# Reading an antibody interface with tRNA 2-thiouridine synthesizing protein A

The target, tRNA 2-thiouridine synthesizing protein A from Pseudomonadota: MSDSILVDARGHRCPVPSLRLRKAMEGLAPGIRLTLLASDPMARIDVPYLMADLGGMVCAVEEQDGALRITVETGAVPTG

The starting antibody Fv: VH: EVQLVQSGAEVKKPGESLKISCKGSGYTFKDHFIAWVRQMPGKGLEWMGMIDPEESETRYSPSFQGQVTISADKSITTAYLQWSSLKASDTAMYYCARGRGYYVGGLDYWGQGTLVTVSS VL: DIVMTQTPLSSPVTLGQPASISCRSSQSLLEGNDLILLSWLQQRPGQPPRLLIYKGSNRFSGVPDRFSGSGAGTDFTLKISRVEAEDVGVYYCMQTYDVPPTFGGGTKVEIK

In silico complex, binder last:
């Protein structure tokens, strides 16, 4: 938790939370953790698709005070 | 294989209630939203709303807010579209479709449609 | 709501010839430099719609390479390089840039 990069996208509707997370992940080595804060509940569905596109993974999805807290981890780029 | 199978055609009278279903299979139901799309006879497509079936979180088009209810039963991987009081103008084909979220976009798999006819 | 305007309304095409369908959005669907939140659907007669193109130009699984999408900003094009009999139907653009998602009015492709 304390070692993850925070991406705060509360107050924004999808796809904006996913796009901010995507930008924060640019150029990071595999194994880096990021935490997305999103108030749009549809981020729960958007973020796993983003992770599949980028080769990352969803580590945790939590809800706190009406917002999602989604922890992801960078991975290898999946394209062939 | 991903499939969305909808309940059969309905012939109803104005004022009656109706609940139609969309059963998903061949994928992890909780990972995708289900959208409902109306197609009036001879017309184009209209996005009615969607549901996150794991959390039962819904979003409606303003045009359909308060006109229909979208729900899901994740234990049987089924989404529903429901009217409390049908009108003749509800006569249309209704599709369910699986959504991949806003980031990727698109409604990638579609049900076969449920024709609803509302007449006196 | 983002308004999606398709032209032409109808596109009669000779078999084996190209077809081009335009879609215009009331605001940009481009996020950043490279993400286009536009999809194309095909609805053959008597069938449900099916996804052809997502993210502006990516073909969905099983879609023949004669279909291609292009464009940026507010102007988008679906092309069919060589129209076949099975391509008859109505084509819709769809945006997911903003809520609610919206469709274009449709373009009918038919064989003349």

Numbering runs sequentially along each chain. Antibody residues are marked heavy or light, and all others belong to the target. Every structure and binding outcome here comes from prediction, and none was measured.

The site is mostly helical. One stretch presents Pro15, Ser18, Leu19 and Arg22, and another presents Pro41, Met42, Arg44, Ile45, Asp46, Tyr49, Leu50 and Asp53. Loops contribute Arg13, Cys14, Glu26 and Asp40. Initially, CDR-L1 faces the first stretch, CDR-H1 and CDR-H2 face the second, and CDR-H3 spans both.

Each round makes replacements in the baseline, the best design so far, and is judged against it.

## Round 1

What does heavy D31Y + light D34E do?

Result: The prediction is about level, and the baseline stays. Heavy position 31 only grazes Ile45 and Tyr49 with either side chain. Light Glu34 loses the aspartate's salt bridge to Arg22, a loss perhaps offset by new contacts from heavy Glu55 to Arg44 and light Val99 to Arg13.

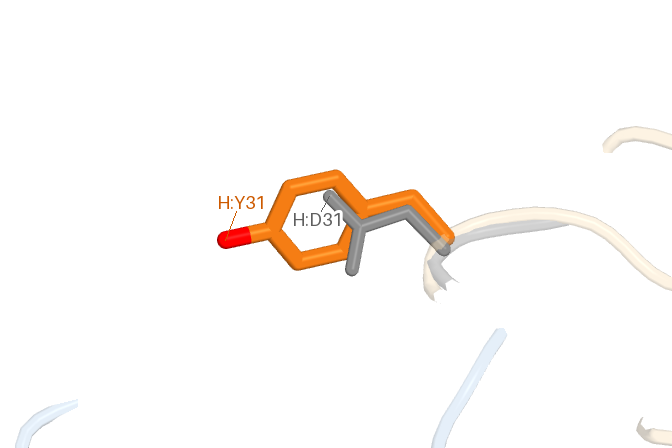
Heavy D31Y, old side chain gray and new orange, with no target residue (blue in close-ups) near enough to draw. These views use one predicted model apiece and draw its polar contacts as dashes; the text follows the consensus of the predictions, so the two can differ.

## Round 2

How does heavy H32Y + light E31L fare?

Result: It comes out behind in the prediction and is dropped. In the baseline, heavy His32 rests against Tyr49 and hydrogen-bonds to it, while light Glu31 touches Leu19. The variant cannot be placed reliably, so disruption of the histidine's bond is only a possible cause.

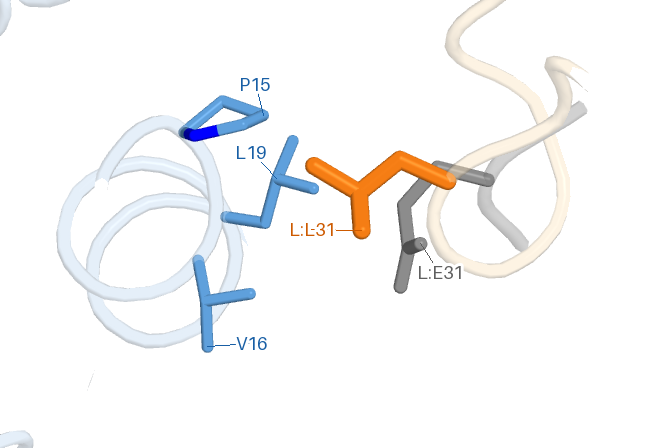
Light E31L, overlaid on the baseline's pose, with target Pro15, Val16 and Leu19.

## Round 3

What follows from heavy K30T + light L37F?

Result: The model rates it more likely to bind, and it becomes the baseline. Light Phe37 keeps the leucine's contact with Pro15 and also reaches Leu19. Heavy Lys30 made a backbone hydrogen bond to Arg44, whereas the threonine has no consistent contact here. Covering more nonpolar surface may help, but neither replacement is tested alone.

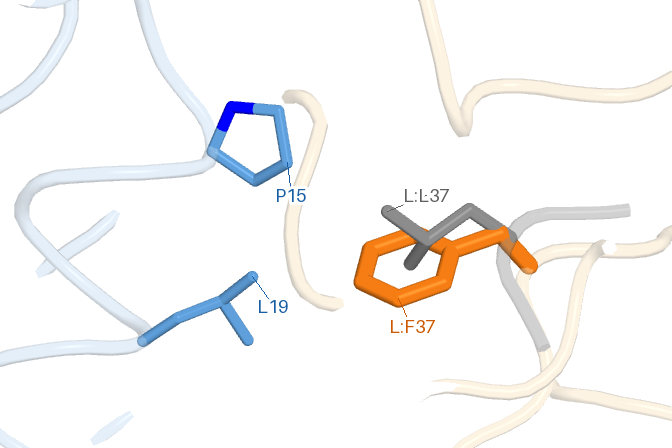
Light L37F with target Pro15 and Leu19.

## Round 4

Where does light L35D + light Y97D land?

Result: Far ahead in the prediction, so both replacements carry forward. Light Leu35 merely lay against Arg22, while the aspartate forms a salt bridge with it and touches Leu19. Light position 97 skims Pro15 before and after.

Pairing opposite charges is a plausible explanation, though the two effects cannot be separated. Elsewhere, heavy Val104 gains contact with Asp53, heavy Tyr103 loses its hydrogen bond to that residue, and light Asp34 nears the similarly charged Glu26.

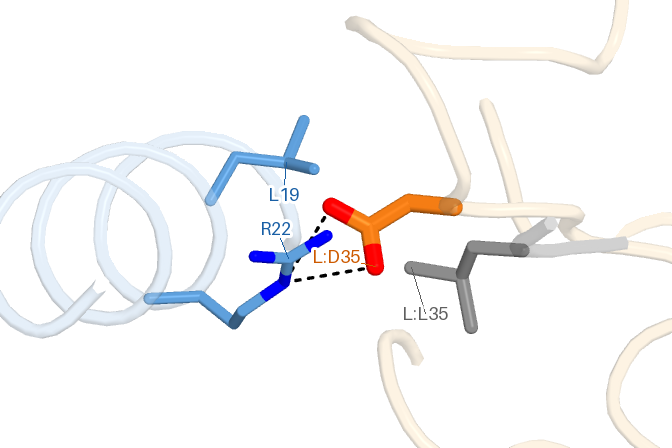
Light L35D with target Leu19 and Arg22.

## Round 5

How does heavy F33Y + heavy Y103D compare?

Result: It is expected to be a much weaker binder, and the baseline holds. Heavy Phe33 normally contacts Met42 and Ile45. Heavy Tyr103 covers Ser18, Leu19 and Leu50 and makes a backbone hydrogen bond to Asp46. No dependable pose emerges, but burying a short, charged aspartate among leucines would probably be costly.

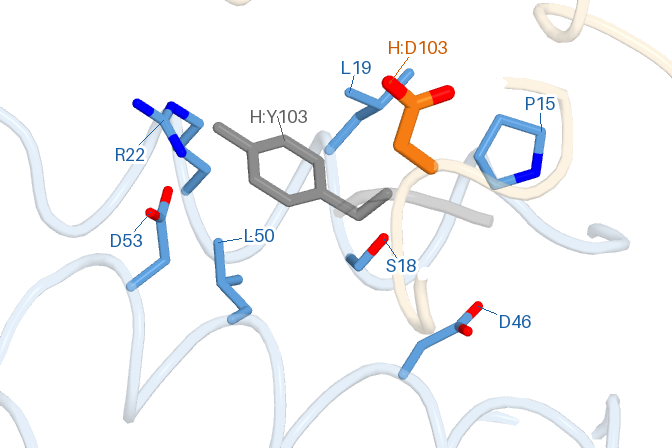
Heavy Y103D with target Ser18, Leu19, Asp46 and Leu50.

## Round 6

What happens with heavy G101L + heavy V104L?

Result: Binding becomes far less likely, by the model, and neither is kept. Heavy Gly101 sits at the edge of Asp46, and heavy Val104 nestles against Tyr49 and Asp53. The variant's placement is uncertain. The larger leucines may crowd the loop, or it may need glycine's backbone freedom.

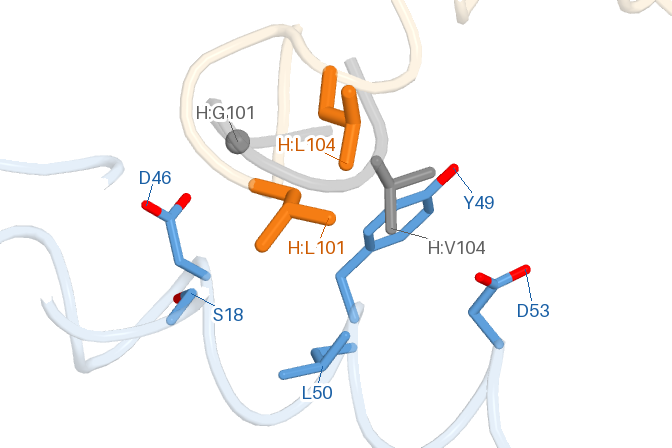
Heavy G101L + heavy V104L with target Asp46, Tyr49 and Asp53.

## Round 7

What is the effect of heavy M50F + heavy D52N?

Result: A weaker binder is expected, so the baseline stands. Heavy position 50 contacts Met42 either way. Heavy Asp52 had a salt bridge to Arg44 and touched Ile45, but the neutral asparagine instead hydrogen-bonds to Pro41's backbone. Heavy Glu55 takes over the Arg44 bridge, apparently without making up for the changes, and heavy Glu57 approaches the like-charged Asp40.

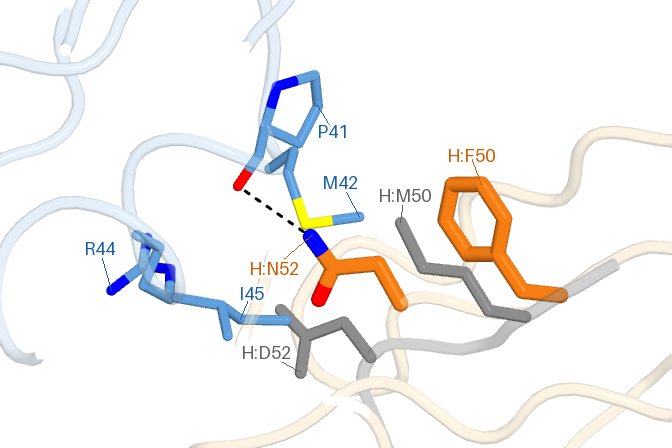
Heavy M50F + heavy D52N with target Pro41, Met42, Arg44 and Ile45.

## Round 8

How does heavy T30S + heavy Y103G do?

Result: It falls far behind in the prediction and is discarded. In this baseline, heavy Thr30 makes a backbone hydrogen bond to Arg44, which serine could in principle retain. Glycine removes the heavy Tyr103 ring from Ser18, Leu19 and Leu50. That seems the greater loss, although there is no trustworthy pose to confirm it.

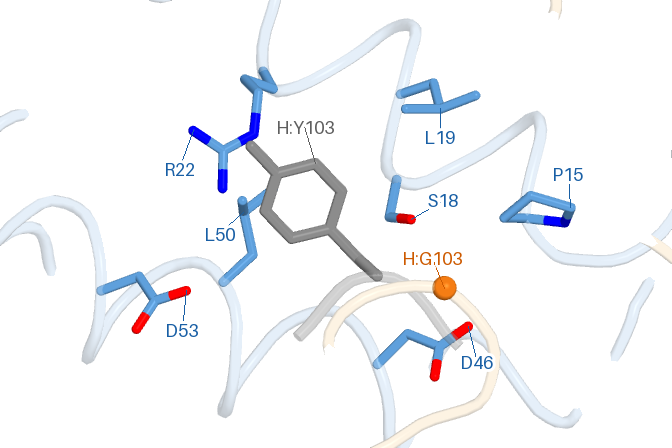
Heavy Y103G with target Ser18, Leu19, Asp46 and Leu50.

## Round 9

What comes of heavy T30A + heavy G99I?

Result: The model finds it much less likely to bind, leaving the baseline unchanged. The bond from heavy Thr30 to Arg44 uses backbone, which alanine also offers. Heavy Gly99 only brushes Tyr49, but a branched isoleucine might distort CDR-H3. With the variant's position unresolved, contacts cannot settle the cause.

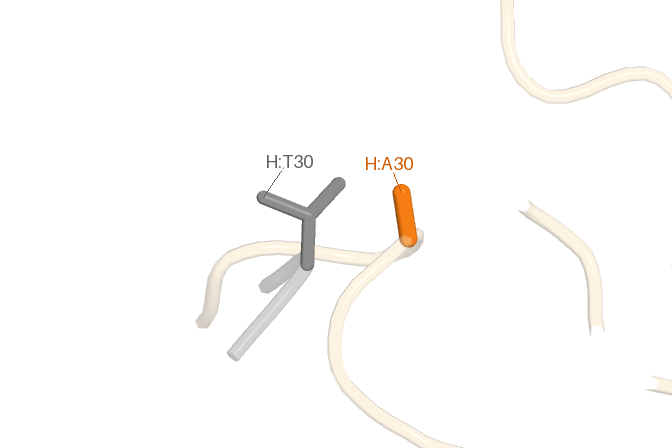
Heavy T30A, with no target residue near enough to draw.

## Round 10

Where does heavy R98W + heavy V104F stand?

Result: Predicted binding is much weaker, and both are dropped. Heavy position 98 remains marginal to Tyr49, and heavy Phe104 meets Tyr49 and Asp53 as the valine did. However, light Lys55 loses its salt bridge to Asp53, and heavy Arg59 leaves Met42. The added bulk may disturb neighboring interactions.

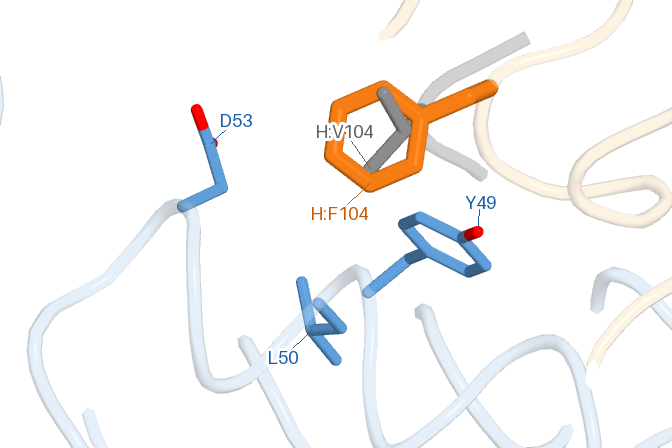
Heavy V104F with target Tyr49, Leu50 and Asp53.

## Round 11

What does heavy R98F + light V99D bring?

Result: It comes out far behind in the prediction and is not kept. Light Asp99 adds a salt bridge to the valine's contact with Arg13. Heavy Phe98 loses the arginine's faint touch on Tyr49, while heavy His32, heavy Arg59 and heavy Val104 each lose some packing. Together with round 10, this suggests that heavy Arg98 supports the loop's shape, though neither round isolates it.

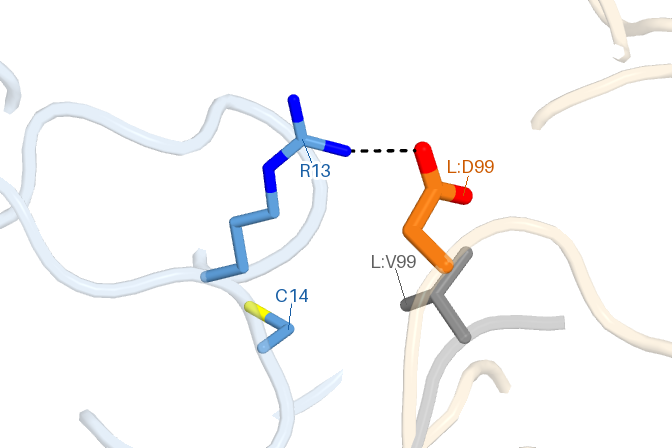
Light V99D with target Arg13 and Cys14.

## Round 12

How does heavy Y103Q + light T96V turn out?

Result: A much weaker binder is expected, and the baseline remains. Light Thr96 hardly reaches Pro15, whereas heavy Tyr103 lies across Ser18, Leu19 and Leu50. The model cannot seat the variant with confidence. Flexible, polar glutamine may be a poor substitute for the broad ring.

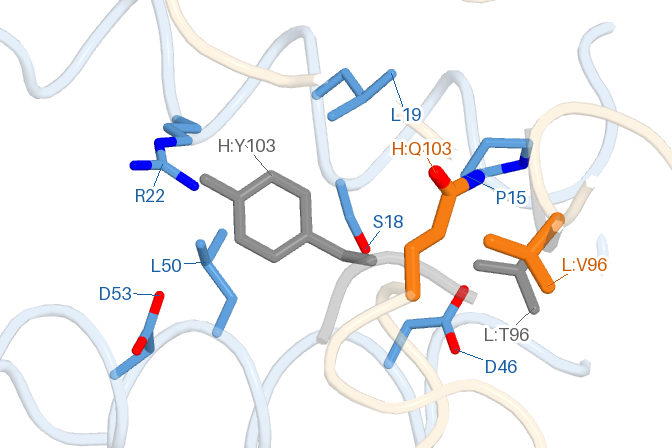
Heavy Y103Q + light T96V with target Pro15, Ser18, Leu19 and Leu50.

## Round 13

What about heavy E55M + heavy Y103L?

Result: By the model it is far less likely to bind, so it is set aside. Heavy Glu55 has only a glancing contact with Arg44. Leucine might seem suited to the Leu19 and Leu50 surface beneath heavy Tyr103, yet no reliable pose results. Nonpolar character alone may be insufficient there.

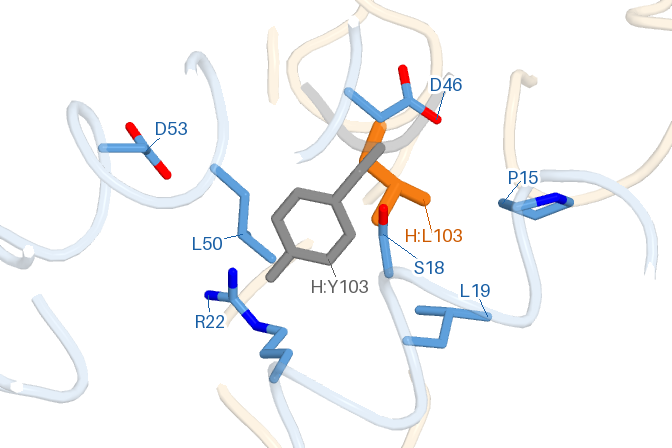
Heavy Y103L with target Ser18, Leu19, Arg22 and Leu50.

## Round 14

How does heavy T58V + light F37L fare?

Result: It comes out ahead in the prediction and becomes the baseline. Heavy position 58 stays peripheral to Met42. Light position 37 returns to leucine and still reaches Pro15 and Leu19, so those contacts need no ring in this setting.

The replaced residues' contacts do not explain the gain. Indirect changes may contribute: heavy Tyr102 settles against Asp46, light Asp35 adds packing against Arg22, and heavy Arg59 no longer sits near the positive Arg13.

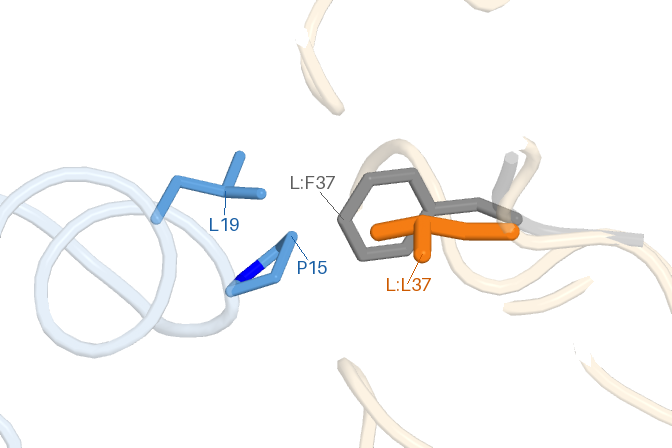
Light F37L with target Pro15 and Leu19.

## Round 15

What follows from heavy F33Y + light D35G?

Result: It is expected to bind much more weakly, and neither replacement stays. Heavy Tyr33 retains the phenylalanine's contact with Met42 but loses Ile45. Light Gly35 gives up both the packing and the salt bridge with Arg22. Either loss could matter, and the second fits the charge pairing proposed in round 4.

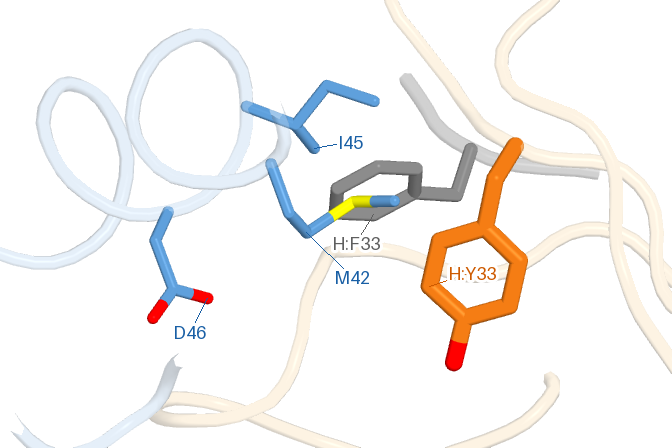
Heavy F33Y with target Met42, Ile45 and Asp46.

## Round 16

Where does heavy F33A + heavy D108N land?

Result: The prediction puts it far behind, so the baseline holds. Heavy Ala33 touches Ile45 but not Met42, where phenylalanine spanned both. Heavy Asn108 loses the aspartate's slight contact with Tyr49, and the antibody shifts on the target. Reduced nonpolar coverage or altered support for CDR-H3 could be responsible.

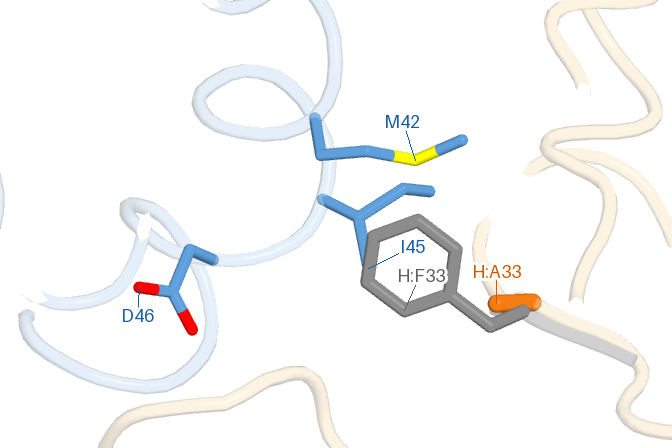
Heavy F33A with target Met42, Ile45 and Asp46.

## Round 17

What happens with heavy D31Y + heavy Y102K?

Result: The modelled chance of binding drops sharply, and the pair is discarded. Heavy Tyr102 rests on Cys14, Pro15 and Asp46, with a backbone hydrogen bond to Asp46. The variant has no well-defined placement. Since the peripheral heavy D31Y was part of a level outcome in round 1, exchanging the ring for a charged lysine is the likelier cause.

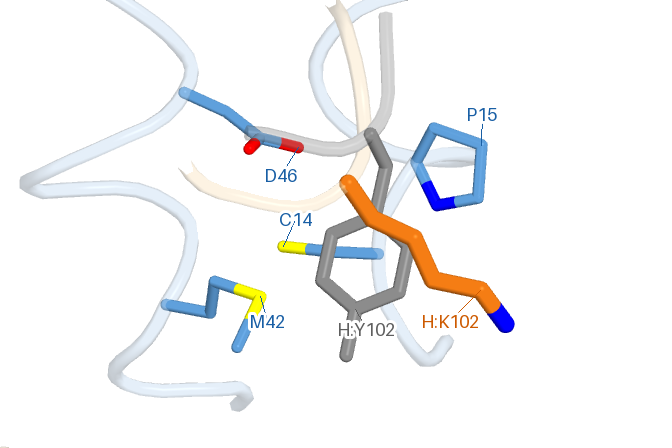
Heavy Y102K with target Cys14, Pro15, Met42 and Asp46.

## Round 18

How does heavy Y103S + heavy V104G compare?

Result: It trails far behind in the prediction and is not adopted. In this baseline, heavy Tyr103 contacts Ser18, Leu19, Arg22 and Leu50 and hydrogen-bonds to Arg22, while heavy Val104 meets Tyr49 and Asp53. Shrinking both probably strips away central packing, though the variant's pose is too uncertain to inspect.

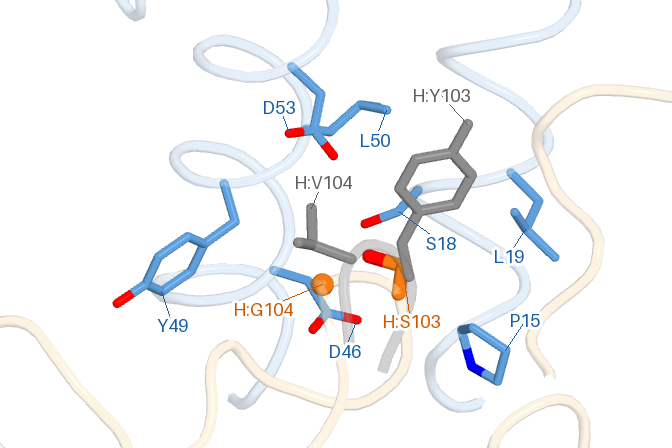
Heavy Y103S + heavy V104G with target Leu19, Tyr49, Leu50 and Asp53.

## The best design

The round 14 design is the best overall and is expected to be a much stronger binder than the start. It carries heavy K30T + heavy T58V + light L35D + light Y97D, and its interface is predicted with confidence.

Its sequence: VH: EVQLVQSGAEVKKPGESLKISCKGSGYTFTDHFIAWVRQMPGKGLEWMGMIDPEESEVRYSPSFQGQVTISADKSITTAYLQWSSLKASDTAMYYCARGRGYYVGGLDYWGQGTLVTVSS VL: DIVMTQTPLSSPVTLGQPASISCRSSQSLLEGNDDILLSWLQQRPGQPPRLLIYKGSNRFSGVPDRFSGSGAGTDFTLKISRVEAEDVGVYYCMQTDDVPPTFGGGTKVEIK

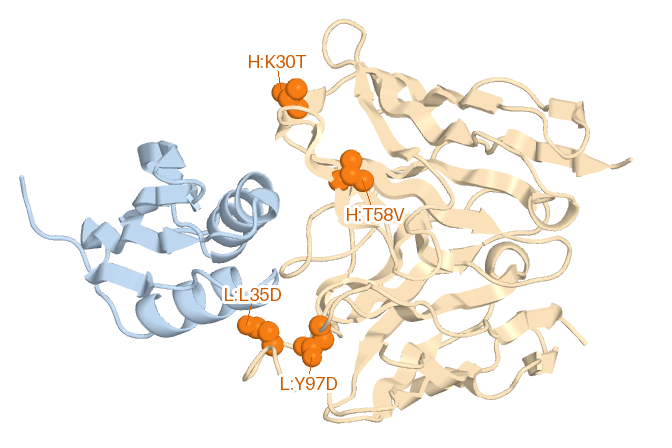
The final complex, target pale blue and antibody pale orange, with side chains that differ from the start as orange spheres.

## What this target wants

Because replacements come in pairs, preferences at single positions remain inferences. At the center, the predictions favor aromatic rings: heavy Tyr102 over Cys14 and Pro15, and heavy Tyr103 over Leu19 and Leu50, both with backbone hydrogen bonds to Asp46. Around them, they favor heavy Phe33 across Met42 and Ile45, heavy His32 and compact heavy Val104 at Tyr49, and a nonpolar side chain at light position 37, where leucine suffices.

At the rim, they favor complementary charges: light Asp35 with Arg22, heavy Asp52 with Arg44, heavy Arg59 with Asp40, and light Lys55 with Asp53.

The predictions disfavor variants that remove either central ring, replace heavy Phe33, neutralize light Asp35 or heavy Asp52, or enlarge heavy Gly99, heavy Gly101 or heavy Val104. They also favor keeping heavy Arg98, since a residue that scarcely meets the target may still hold the binding loop in place.